# Redesigning a minibinder for a polyketide cyclase

The target is a polyketide cyclase from Actinomycetes, or possibly one domain of it.

Target sequence: MNPTADWPAGFEPATTRVYAYNQIHTRLTPEQLWPVLIDATRWPAWYRNAKDVVIDGGTAELGAASRFTWTTFGLRVASTVREFEPCTRLGWEGAGRGSTGYHRWDLQRTDNGGTLIVTEEVQGGIFATLLGPVVKRSIEKQHQHWLEKLLETAAARADAAGTGA

Starting binder, 77 residues: DDVQAETNRLILVGIRRAIVRVTRELERNLRRARRLGGFPNTRRGRRTRAKIRMARLQLRFLRERARGLIRELRERQ

The target site has a hydrophobic patch formed by F73, L75 and the helical residues I126, F127, L130, L131 and V134. It continues into a polar stretch with R137, S138, K141, Q142 and H145, while loops supply R48, N49, K51 and R97. The binder lays two helices across this surface.

All structures and outcomes here are predictions from a model, and none has been checked in the lab. Each round makes replacements in the best design so far. Residues belong to the binder unless marked as the target's.

1. Q: With Q to N at position 4 and R to W at position 65, how would the binder fare?
A: It is predicted to be on par with the start, so neither replacement stays. In the first helix, N4 keeps glutamine's hydrogen bond to target Q142 but bonds to the target backbone at R48 instead of N49. In the second, W65 preserves arginine's contacts and also reaches target L131.

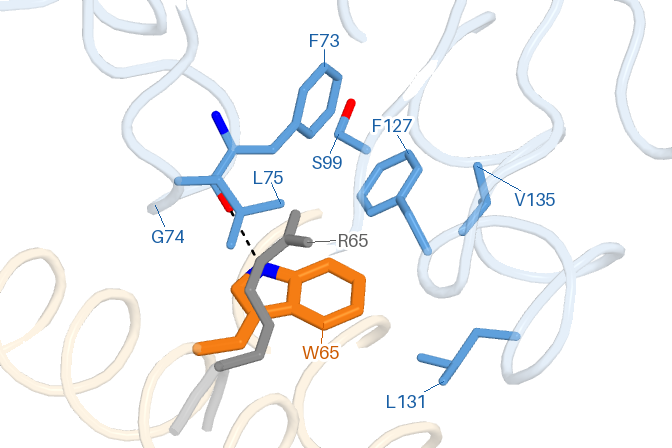
R to W at position 65 near target F73, L75, F127 and L131, with the old side chain gray, the new one orange and target residues blue. Throughout, dashed lines are the polar contacts of just the one model drawn; the discussion ignores those that don't recur across predictions.

2. Q: Would D to E at position 1 and A to M at position 18 make it bind less well?
A: No, predicted binding is about the same, and the start stands. M18 adds target L130 to alanine's contact with target L131. However, the tip of the chain loses its hydrogen bond to target H145, and R21 loses its bond to the target backbone, so the effects may cancel.

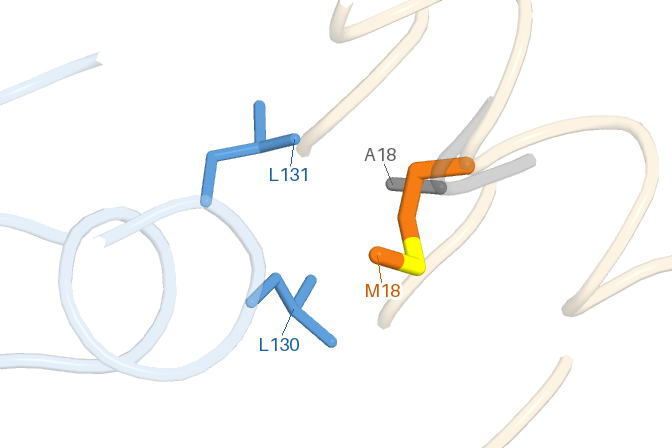
A to M at position 18, beside target L130 and L131.

3. Q: Do I to N at position 11, L to Y at position 62 and E to L at position 72 make a weaker binder?
A: Yes, far weaker by prediction. Originally, I11 rests on target S138, L62 on target F127 and L130, and E72 forms a salt bridge with target K51. The variant cannot be placed reliably, so its contacts cannot tell us which replacement matters.

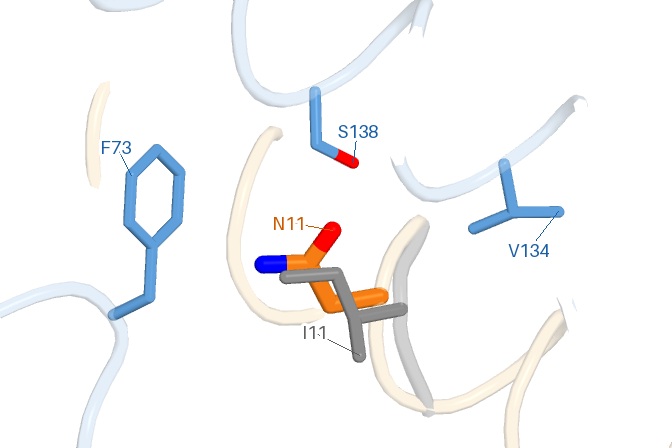
I to N at position 11, overlaid on the earlier pose near target F73, V134 and S138.

4. Q: Any binding penalty from V to D at position 3 and T to A at position 7?
A: Yes, a large predicted one. D3 loses valine's contact with target K141. Alanine lacks the hydroxyl that bonds T7 to target Q142 and no longer reaches target F73 or S138. Nearby Q4 loses hydrogen bonds too, suggesting that this end of the first helix works as a network.

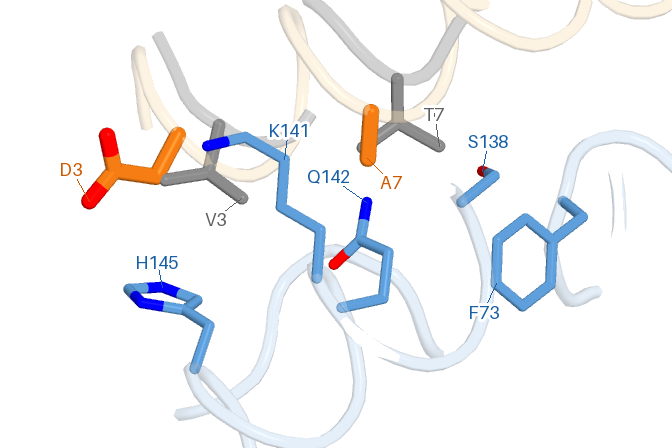
V to D at position 3 and T to A at position 7, facing target F73, S138, K141, Q142 and H145.

5. Q: How would the binder fare with V to Y at position 3 and F to K at position 61?
A: It is predicted to do worse. Y3 keeps valine's partners. The F61 ring, though, lies against target R97, G98, I126 and F127, and lysine trades that packing for a positive charge beside the arginine. That seems the likelier cause.

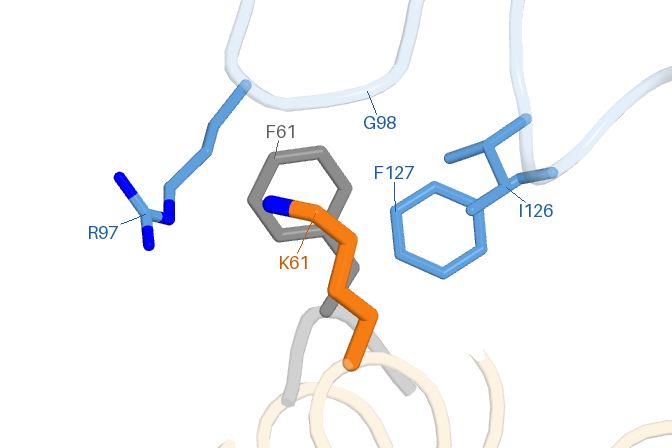
F to K at position 61, among target R97, G98, I126 and F127.

6. Q: Would T to A at position 7, I to S at position 11 and F to R at position 61 reduce binding?
A: Yes, predicted binding falls sharply, and no dependable pose emerges. Plausibly, the smaller side chains give up packing around target S138, while arginine replaces a well-packed ring with a charge that target R97 would repel.

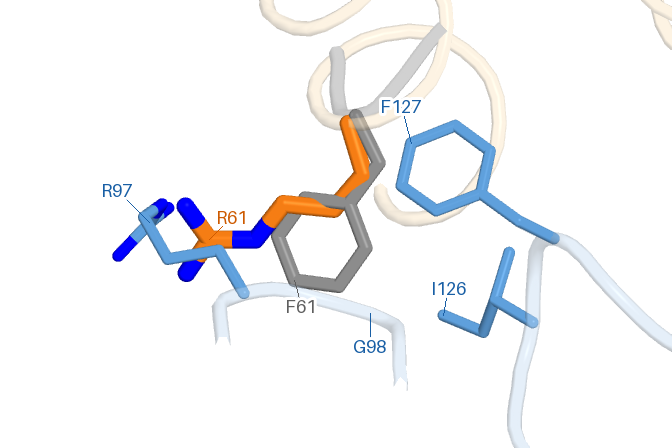
F to R at position 61, overlaid on the earlier pose near target R97, I126 and F127.

7. Q: Is the binder weaker with I to R at position 15 and R to A at position 76?
A: Yes, it is predicted to be much weaker, with an uncertain placement. Removing R76 should ease repulsion from target R48, so suspicion falls on position 15, where a charge replaces a hydrophobic contact with target L131. The pair does not prove it.

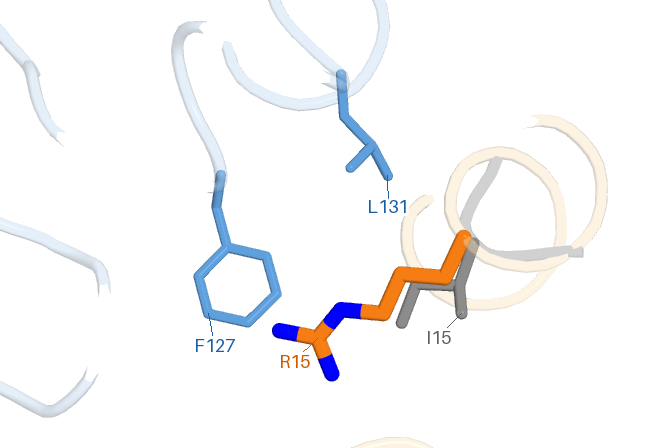
I to R at position 15, overlaid on the earlier pose beside target F127 and L131.

8. Q: Is there a cost to L to Y at position 10 and I to H at position 11?
A: Yes, a heavy predicted cost. The original aliphatic pair sits against target R137 and S138. Adjacent rings may fit poorly there, but the variant's pose is too uncertain to show it.

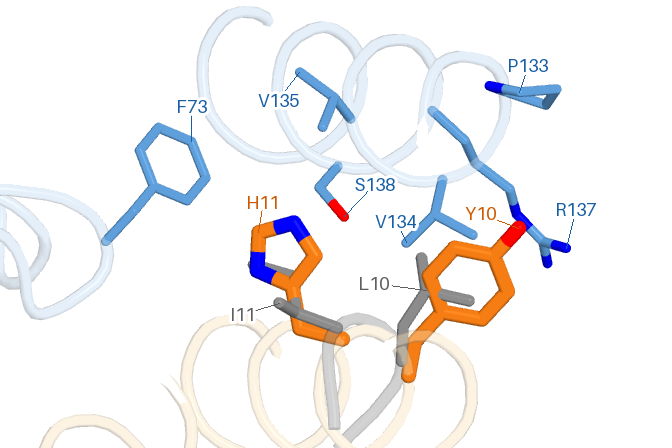
L to Y at position 10 and I to H at position 11, near target F73, V134, R137 and S138.

9. Q: Were the binder to carry F to Y at position 61 and E to I at position 72, how would it fare?
A: About equally in the prediction, so the start remains the best design so far. Y61 keeps the ring's packing and adds a hydrogen bond to the backbone of target R97. That may offset I72 losing glutamate's links to target K51 and G74.

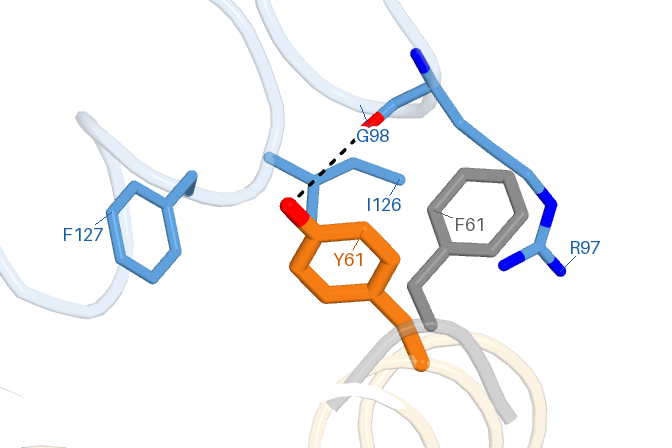
F to Y at position 61, with target R97, G98, I126 and F127.

10. Q: Would a variant with Q to N at position 4 and F to D at position 39 bind less well?
A: No, it is predicted to bind better, and both replacements carry forward. N4 again shifts its backbone hydrogen bond from target N49 to target R48. Position 39, in a loop, has no lasting target contact before or after. Since N4 also appears in the neutral first round, the contacts leave this gain unexplained.

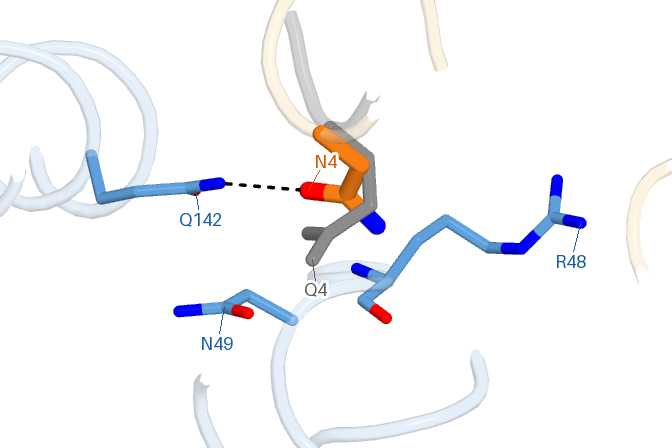
Q to N at position 4, beside target R48, N49 and Q142.

11. Q: Do E to L at position 6 and Q to V at position 58 weaken the new best design so far?
A: Yes, modelled binding is weaker. L6 still touches target K141 but cannot form glutamate's salt bridge, and position 58 moves its contact from target L130 to target I126. Either change could be responsible.

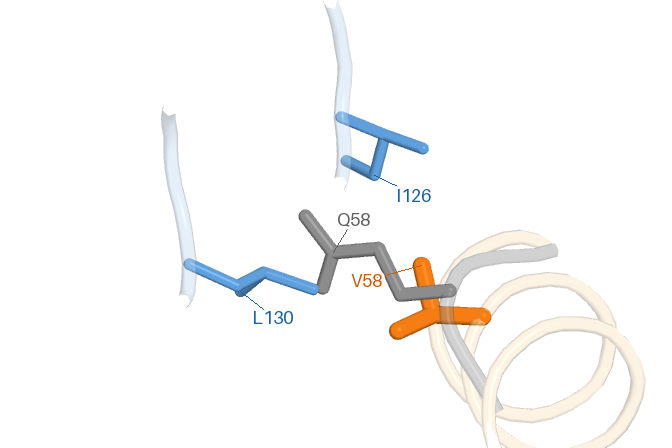
Q to V at position 58, near target I126 and L130.

12. Q: Any penalty from I to M at position 11 and Q to L at position 58?
A: Yes, a penalty is predicted. M11 gains target V134 and V135 but gives up target F73, which I11 touches in this design. L58, like valine, leaves target L130 for target I126. Shape may matter more here than added hydrophobic contact.

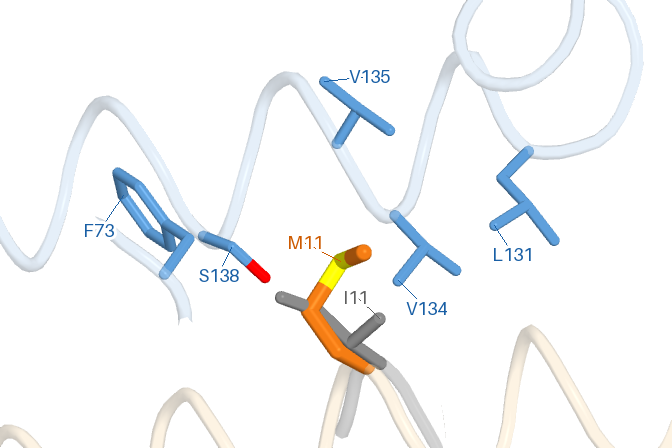
I to M at position 11, among target F73, V134, V135 and S138.

13. Q: How would L to Y at position 10, G to H at position 14 and E to K at position 75 fare?
A: Better, by prediction, and all three are kept. Y10 holds leucine's contact with target R137 and adds target V134. H14 also settles against that valine, which glycine only grazes. This packing may outweigh turning the salt bridge between position 75 and target K51 into a pairing of like charges. Tyrosine's success here points to H11 as the likelier problem in round 8.

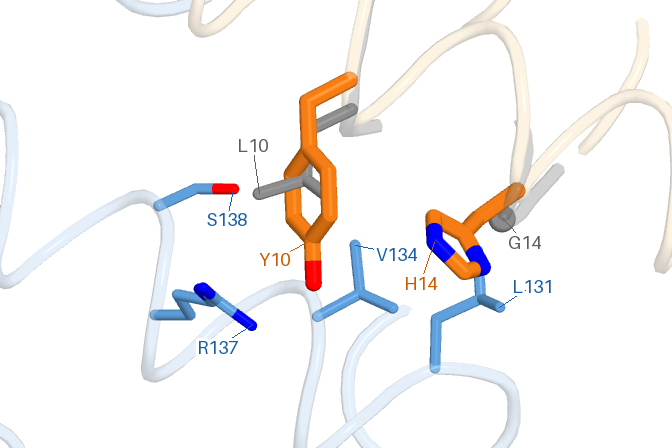
L to Y at position 10 and G to H at position 14, facing target L131, V134, R137 and S138.

14. Q: Would E to I at position 6 and R to K at position 76 make it bind less well?
A: Yes, far less well in the model. Position 6 loses its salt bridge to target K141, position 76 no longer sits near target R48, and the binder shifts. Neither new residue keeps a stable contact. Together with round 11, this suggests the bridge helps anchor the first helix.

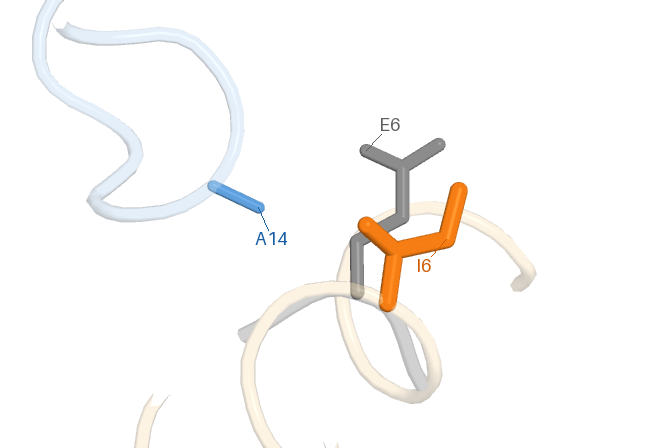
E to I at position 6, with the old binder overlaid on the new pose and target A14 drawn.

15. Q: Do F to L at position 61 and R to W at position 65 make a weaker binder?
A: No, it is predicted to be stronger, and both stay. L61 keeps target R97 and I126 while exchanging target G98 for target F127. W65, like arginine, bonds to the backbone of target F73 and lies against target L75 and F127. An uncharged ring may suit that patch, but W65 brings no net gain in round 1, so the benefit may depend on L61 or on the other retained replacements.

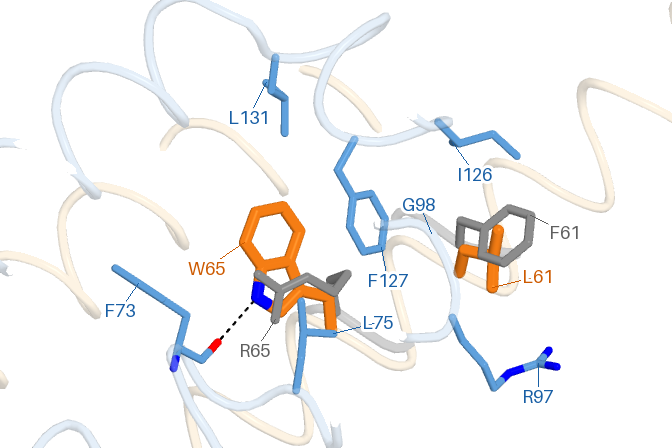
F to L at position 61 and R to W at position 65, with target F73, L75, R97, I126 and F127.

The best design overall comes from round 15 and is predicted to bind far better than the start, with a confidently modelled interface. It carries N4, Y10, H14, D39, L61, W65 and K75.

Final sequence: DDVNAETNRYILVHIRRAIVRVTRELERNLRRARRLGGDPNTRRGRRTRAKIRMARLQLRLLREWARGLIRELRKRQ

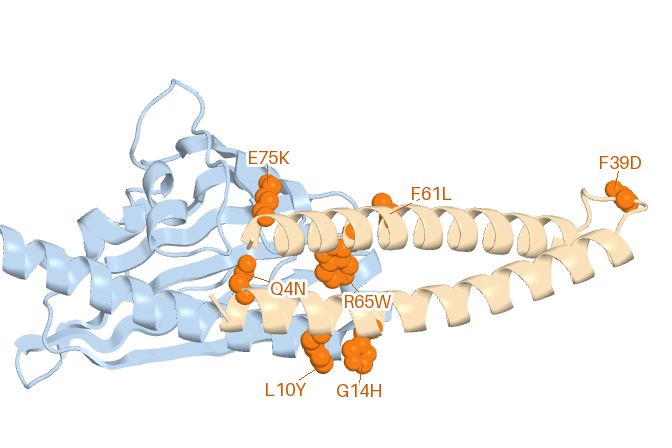
The final complex, with the target pale blue, the binder pale orange and side chains that differ from the start as orange spheres.

What does this target want? Because replacements always come in groups, individual preferences are inferences. Early in the first helix, the predictions favor polar partners: an amide at position 4 and threonine at 7 by target Q142, and glutamate at 6 near target K141. Farther along, they favor rings at 10 and 14 over target V134, with isoleucine retained at 11 and 15.

On the second helix, they favor hydrophobic side chains at 61, 62 and 65 around target F127, and glutamine at 58 against target L130. E64 and E72 pair with target R97 and K51, although the bridges to that lysine appear more dispensable than the one to target K141.

The predictions argue against positive charge at 15 or 61, shrinking T7, putting polar residues or methionine at 11, and trading E6 or Q58 for a hydrophobic side chain.